How does a small protein grip a surface that is part grease, part charge and part bare backbone? The site considered here, on a long-chain-fatty-acid--CoA ligase from Strongyloidea, offers nonpolar helix faces, a strand whose backbone can accept a partner, and scattered polar side chains. All structures and effects described come from computation, not from experiment.

The target sequence, possibly a single domain of the enzyme: MSYREVEAKVSVVAAGLKDLATGDEPKVVIFAETRAHWLITALACFRANIPIVTVYATLGEDAIAHAIDETGSSILVTSSELLVKVVNLGKRCASLHTLVYFPKVDKAAPEPDLTQFQYVYIT

The starting binder, an 86-residue minibinder: MHVIVFLGNLRMTFNFEPVPEGLDATVPFRFRRDGEDFVGILRYRNGDLEAERDFERLSPSEKRRVLRVFREQMRRWDRAFRFLRQ

Here is the predicted structure of the unmutated complex.
Amino acid sequence: MSYREVEAKVSVVAAGLKDLATGDEPKVVIFAETRAHWLITALACFRANIPIVTVYATLGEDAIAHAIDETGSSILVTSSELLVKVVNLGKRCASLHTLVYFPKVDKAAPEPDLTQFQYVYIT
Amino acid sequence: MHVIVFLGNLRMTFNFEPVPEGLDATVPFRFRRDGEDFVGILRYRNGDLEAERDFERLSPSEKRRVLRVFREQMRRWDRAFRFLRQ
């Protein structure tokens, strides 16, 4: 992927995140292993002037919940592969209500029940 | 622009400043041990790292953990910023 392609995607994602980032101090939690999508998300947050909260992808649900609760983050960005690890966070974390995710492939694994979230799918 | 990083009892807030040859940062941190908060600051400028406040009160193993996370994150974000400057 060229830097020009990354820049174009960053611009689109930044606009979307600006629309989703409501409230007093919006923050985006990134929980993803995919380097390209992780990078695009991170750069989009920089462009939108939205603070990033990062959690190592190998950490468990408790560590993710702690980060969300301490920061009051409302938006979680993740990959389709990691959706199963975050599906229960909506019940655990009062501030978290928006999920943004990237499909891995056209035939992604079945998605878990996401009805607790306002969710956004990014192609 | 800043990034908040969590690893167990450690919270680090990276305030990045891109410069022509790389990435500077001011990084306040909080390390919690036995209900007590140790609050310090790492300053990285022109390749030099300085530590202030409660960093010196951390144990050797705690210092190594703070510095390991710091180095991993600086390397990661330096690559990210460099990619955009292409």

The binder lays its first strand alongside the target's I52 to T54, and its helix against the target's W38, L43 and F46. Each mutant carries substitutions in the binder and is compared with the current lead, initially this starting design.

## Mutant 1: positions 4 and 11

We begin with I to S at position 4 and R to T at position 11. I4 rests against the target's K27 and V53, and R11 forms a salt bridge with its E70. Together, these substitutions in the binding region are predicted to disfavor binding. S4 keeps the backbone hydrogen bonds to the target's I52 and T54 but loses the packing, while T11 makes no lasting contact. Either loss could be responsible.

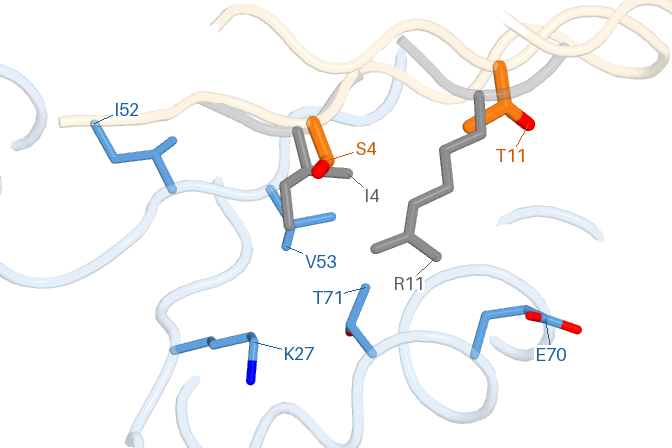
I to S at position 4 and R to T at position 11 near the target's K27, V53 and E70, with old side chains gray, new ones orange and target residues blue. Only one of the repeated predictions is pictured each time, with dashes for its possible hydrogen bonds; the text goes by what most predictions agree on, which may be fewer bonds.

## Mutant 2: position 72

Next is E to K at position 72, where the helix glutamate hydrogen-bonds to the target's Y56. Relative to the current lead, this seems to disfavor complex formation in the model. K72 finds no stable partner, probably because lysine cannot accept a hydrogen bond from the tyrosine hydroxyl.

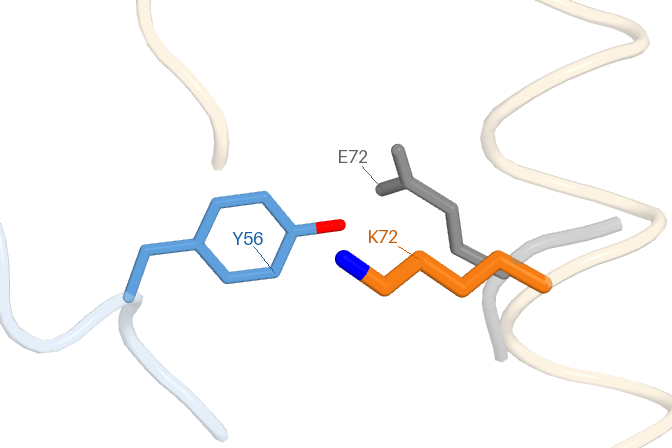
E to K at position 72, beside the target's Y56.

## Mutant 3: positions 5 and 8

This mutant combines V to Q at position 5 with G to F at position 8. V5 grazes the target's T54, and the loop residue G8 has no regular contact. Predicted affinity will probably fall sharply. The binder can no longer be placed reliably, so its new contacts are unknown. Losing either a strand-favoring valine or a flexible glycine might distort this segment.

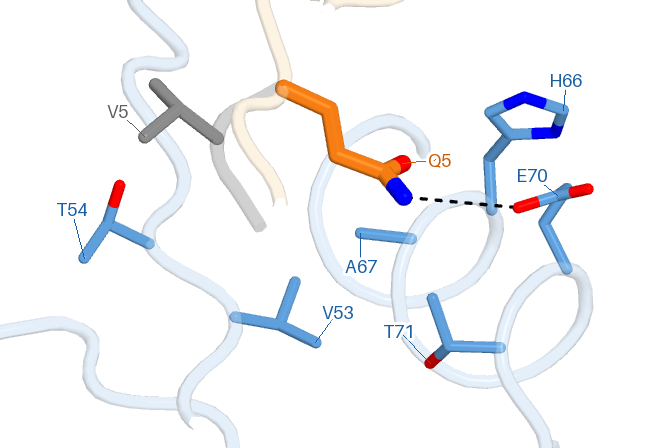
V to Q at position 5, with the target's V53, T54 and E70.

## Mutant 4: position 72

With E to N at position 72, we return to the partner of the target's Y56. This substitution is computed to disfavor binding. N72 makes no consistent contact. Asparagine can accept hydrogen bonds, but it is uncharged and may be too short to reach.

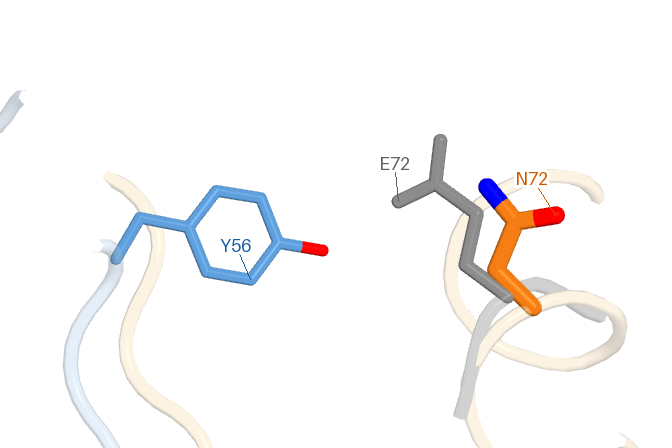
E to N at position 72, beside the target's Y56.

## Mutant 5: positions 6 and 72

Here F to Y at position 6 accompanies E to M at position 72. F6 nestles among the target's V53, H66, A67, E70 and T71, while E72 bonds to its Y56. In the prediction, complex formation seems about unaffected, and the lead is retained. Y6 keeps most of the packing and adds hydrogen bonds to the target's E70 and the backbone of T54; M72 only brushes Y56. Gains at position 6 may offset a loss at 72, though neither is tested alone.

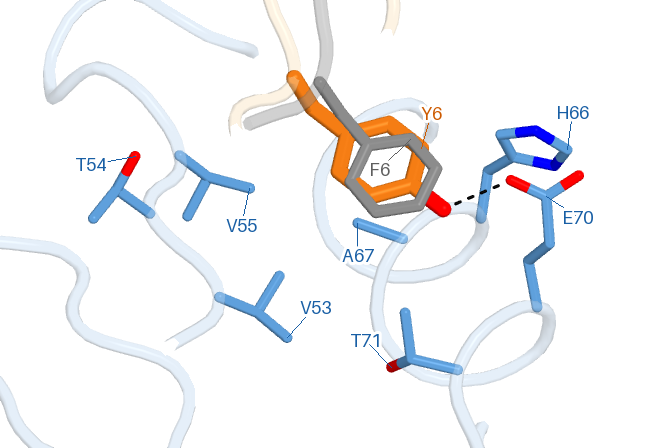
F to Y at position 6, among the target's V53, T54, A67, E70 and T71.

## Mutant 6: positions 6 and 77

Now take F to Q at position 6 and W to V at position 77. F6 occupies the pocket just described, and W77 spans the target's W38, A42, F46 and I52. Affinity is expected to decrease. Q6 retains only the target's A67 and E70, and V77 scarcely reaches W38. New contacts appear elsewhere, but the binder's R11 loses its salt bridge. Removing both aromatic side chains probably leaves the interface underfilled.

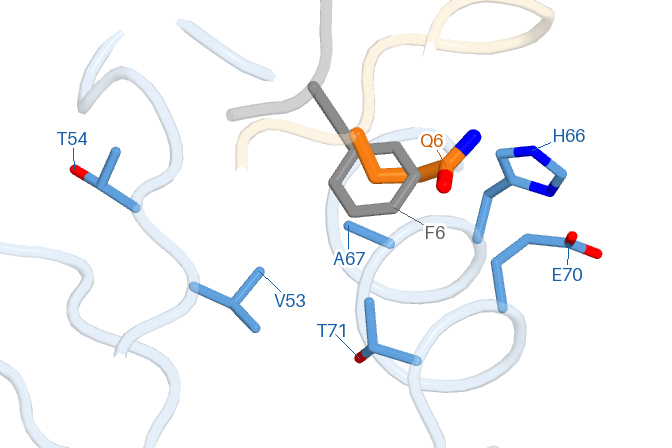
F to Q at position 6, near the target's V53, A67 and E70.

## Mutant 7: position 73

The substitution is Q to F at position 73, a helix residue in light contact with the target's T54 and Y56. It is predicted to disfavor binding strongly. No trustworthy arrangement of the complex emerges. A rigid ring may simply not fit where a flexible glutamine does.

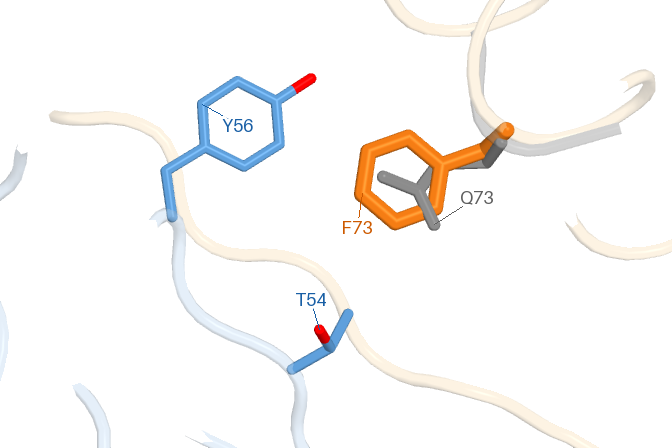
Q to F at position 73, near the target's T54 and Y56.

## Mutant 8: positions 1 and 4

Consider M to I at position 1 with I to V at position 4. M1 touches the target's F46, and I4 its K27 and V53. Against the current lead, the pair seems to disfavor the modelled complex. I1 still meets F46, but V4 keeps only its backbone bonds, and the binder's H2 and L7 also lose packing. Since serine loses the same contacts at position 4, isoleucine's reach may matter, although both mutants carry another substitution.

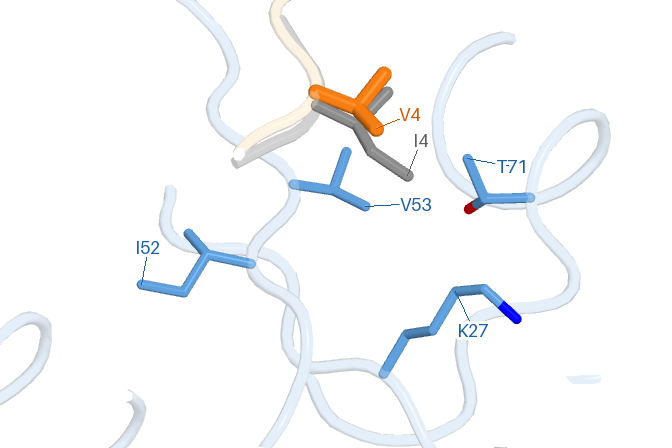
I to V at position 4, near the target's K27, I52 and V53.

## Mutant 9: position 80

In A to L at position 80, the original alanine just skims the target's L39 and L43. Computed affinity will probably decrease. Yet L80 lies against both leucines and the target's W38, so the contacts do not explain the outcome. Crowding is one possibility: more contact need not mean better fit.

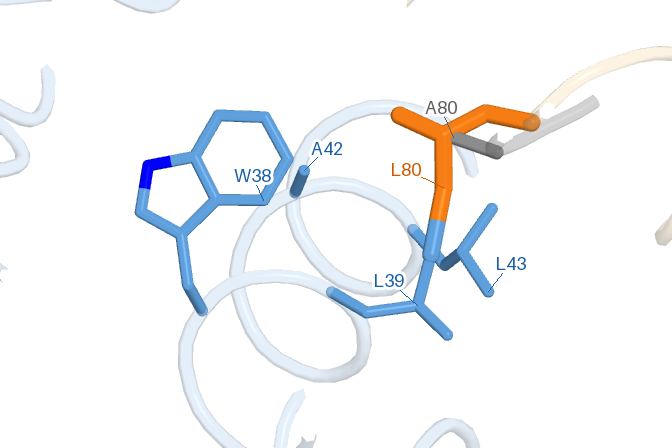
A to L at position 80, facing the target's W38, L39 and L43.

## Mutant 10: position 11

R to N at position 11 replaces an arginine that both leans on the target's E70 and pairs with its charge. The substitution is predicted to disfavor binding. N11 hardly reaches E70. Together with the earlier threonine, this suggests that the position needs length and positive charge.

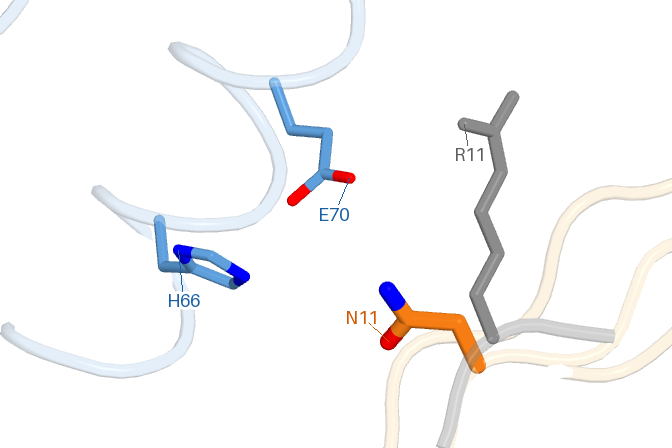
R to N at position 11, near the target's H66 and E70.

## Mutant 11: position 6

Next comes F to N at position 6, whose ring sits between the target's V53 and the helix carrying A67 and T71. In the model, this seems to disfavor complex formation severely. The binder's placement becomes uncertain. A small polar amide presumably cannot replace the ring's nonpolar surface.

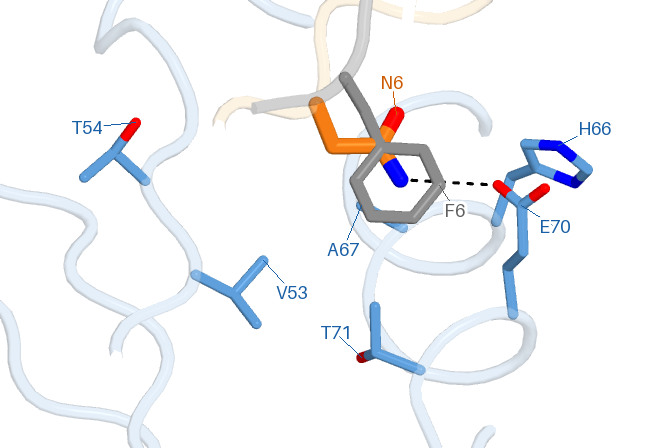
F to N at position 6, among the target's V53, H66, A67, E70 and T71.

## Mutant 12: position 6

With F to W at position 6, the ring in that same pocket is enlarged. Affinity is expected to drop steeply. Again the calculation settles on no credible complex. Tyrosine can be accommodated here, so the likely problem is the width of tryptophan's fused rings.

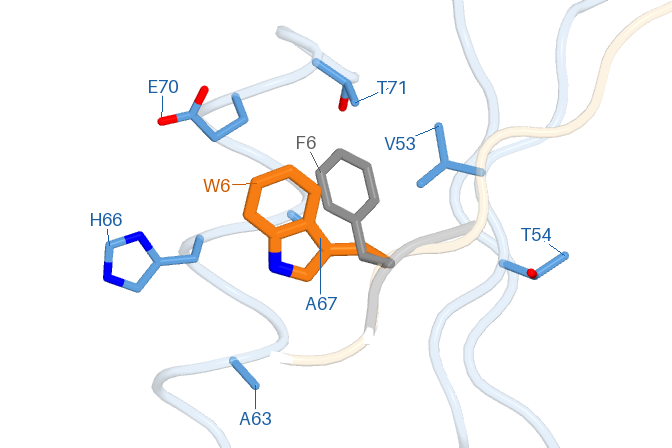
F to W at position 6, among the target's V53, A63, H66, A67 and T71.

## Mutant 13: positions 2 and 21

This mutant pairs H to E at position 2 with E to D at position 21. H2 lies against the target's P51 and shares backbone hydrogen bonding with its I52; the loop residue E21 has no persistent contact. The pair is predicted to favor binding and becomes the current lead. E2 keeps histidine's contacts and D21 adds none, so the contacts offer no explanation, and neither substitution can take the credit alone.

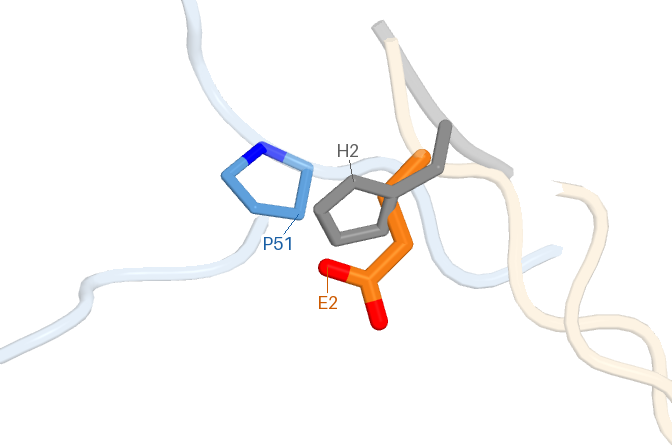
H to E at position 2, beside the target's P51.

## Mutant 14: position 53

R to G at position 53 alters a binder loop residue with no sustained contact to the target. Relative to the current lead, it seems to favor the modelled complex, and it is carried forward. G53 makes no contact either, but the binder's F6 gains a backbone hydrogen bond to the target's Y56, and its V69 now rests on that tyrosine. Glycine's backbone freedom may let the binder settle more closely.

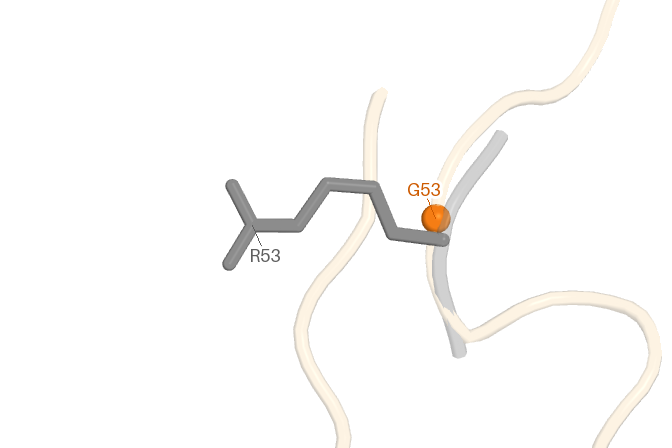
R to G at position 53, with no target residue close enough to be drawn.

## Mutant 15: position 77

Now consider W to L at position 77, where tryptophan covers the target's W38, A42, F46 and I52. Predicted affinity will probably fall a long way. Of these, L77 retains only F46. The binder's E2 loses its hold on the target's P51 and I52, and its R79 approaches the target's like-charged R35. Leucine, like valine, appears too small for this patch, and the binder may shift as a result.

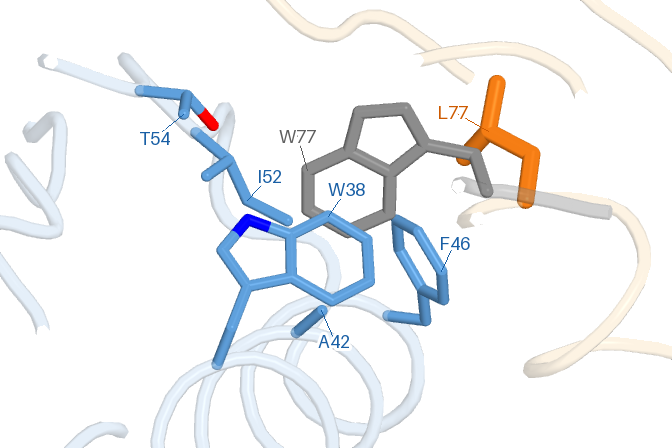
W to L at position 77, facing the target's W38, A42, F46 and I52.

## Mutant 16: positions 3 and 76

Here V to F at position 3 joins R to A at position 76. V3 contacts the target's F46 and I52; in the current lead, R76 lies along its W38 and hydrogen-bonds to its T34. These substitutions are computed to disfavor binding strongly. F3 loses I52 and A76 loses T34. The binder's M1 gains contacts while its E2, I4 and V69 lose some, suggesting that the strand is displaced, perhaps by the larger ring.

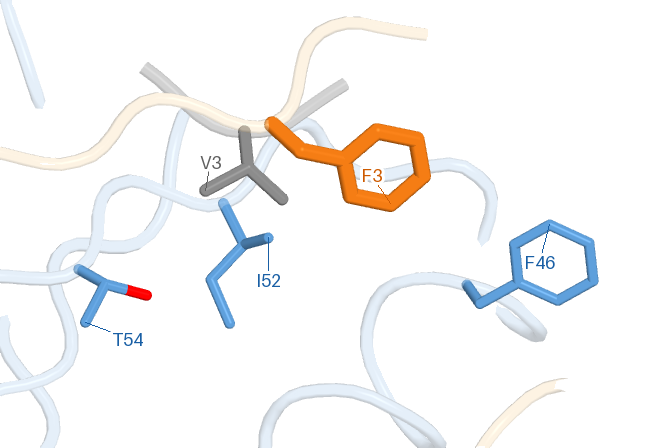
V to F at position 3, near the target's F46, I52 and T54.

## Mutant 17: position 76

R to Q at position 76 changes this partner of the target's T34 and W38 on its own. Compared with the current lead, it seems to disfavor complex formation in the prediction. Like alanine, Q76 keeps W38 but misses T34, and the binder's V69 again leaves the target's Y56. Arginine's long reach to the threonine probably helps seat the helix.

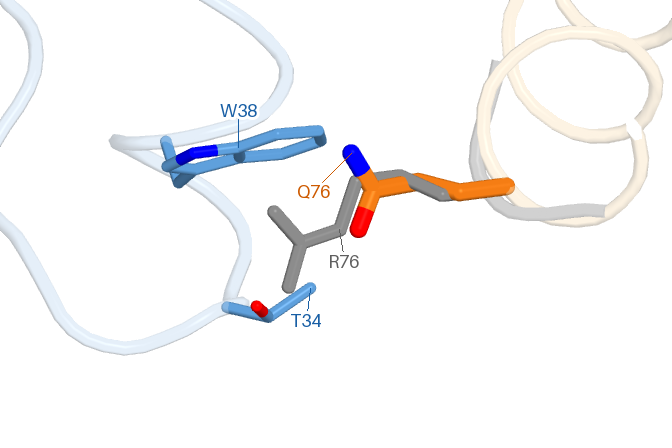
R to Q at position 76, near the target's T34 and W38.

## Mutant 18: positions 5 and 73

Take V to Y at position 5 with Q to Y at position 73. In the current lead, V5 rests on the target's Y56 and Q73 hydrogen-bonds to it. Affinity is expected to decrease greatly. The model gives no dependable binding geometry. As with phenylalanine at position 73, aromatic bulk may crowd this region, though the two tyrosines' effects cannot be separated.

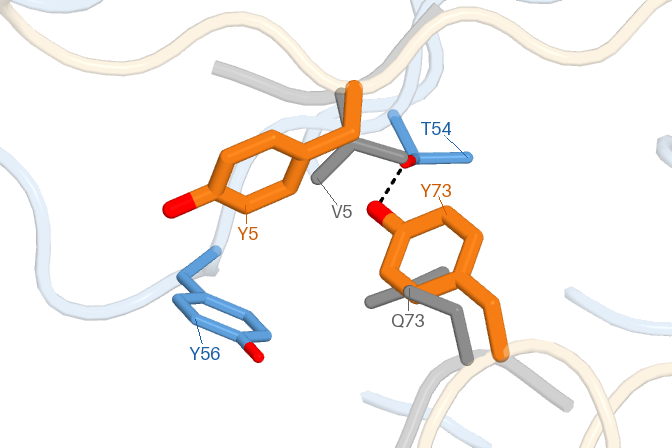
V to Y at position 5 and Q to Y at position 73, near the target's T54 and Y56.

## Mutant 19: position 1

M to W at position 1 replaces the methionine that touches the target's F46. This substitution is predicted to disfavor binding. W1 still meets F46, while the binder's F83 loses the target's L43. The bulkier residue may nudge the end of the helix away.

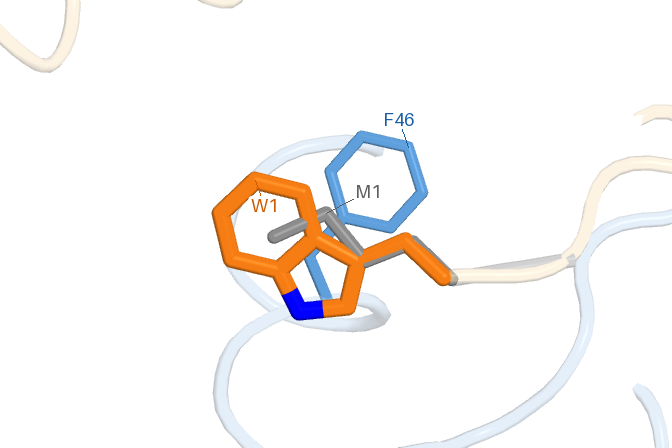
M to W at position 1, beside the target's F46.

## The resulting design

The best design is mutant 14, carrying H to E at position 2, E to D at position 21 and R to G at position 53. Its interface is modelled with confidence, and its predicted binding is far better than that of the start.

Its sequence: MEVIVFLGNLRMTFNFEPVPDGLDATVPFRFRRDGEDFVGILRYRNGDLEAEGDFERLSPSEKRRVLRVFREQMRRWDRAFRFLRQ

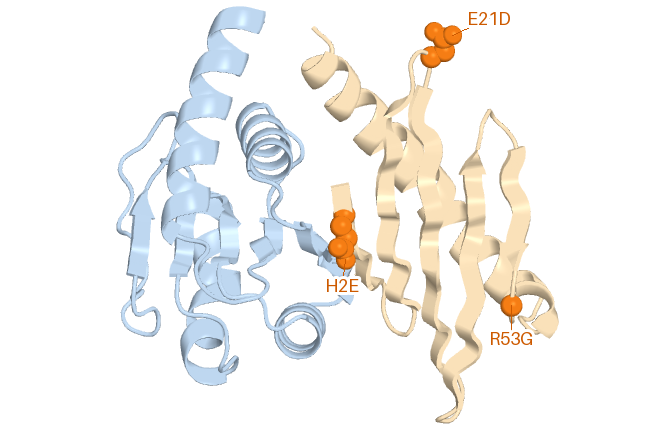
The final complex, with the target pale blue, the binder pale orange and the side chains that differ from the start as orange spheres.

What does this target want? The predictions favor a binder strand that pairs with the backbone of the target's I52, T54 and Y56, with valines at positions 3 and 5 and isoleucine at 4. Position 6 suits a single aromatic ring, phenylalanine or possibly tyrosine. Position 77 needs tryptophan's breadth to cover the patch from the target's W38 to F46, with methionine at position 1 alongside.

Around this core, the predictions favor long polar side chains: the binder's R11 for the target's E70, R76 for its T34, and E72 and Q73 for its Y56. They also favor glycine at binder position 53, away from the interface, and E2 with D21 as a pair.

They argue against shortening those polar partners, reversing the charge at position 72, shrinking the aromatic residues at 6 and 77, and adding bulk through tryptophan at 1 or 6, an aromatic ring at 73 or leucine at 80.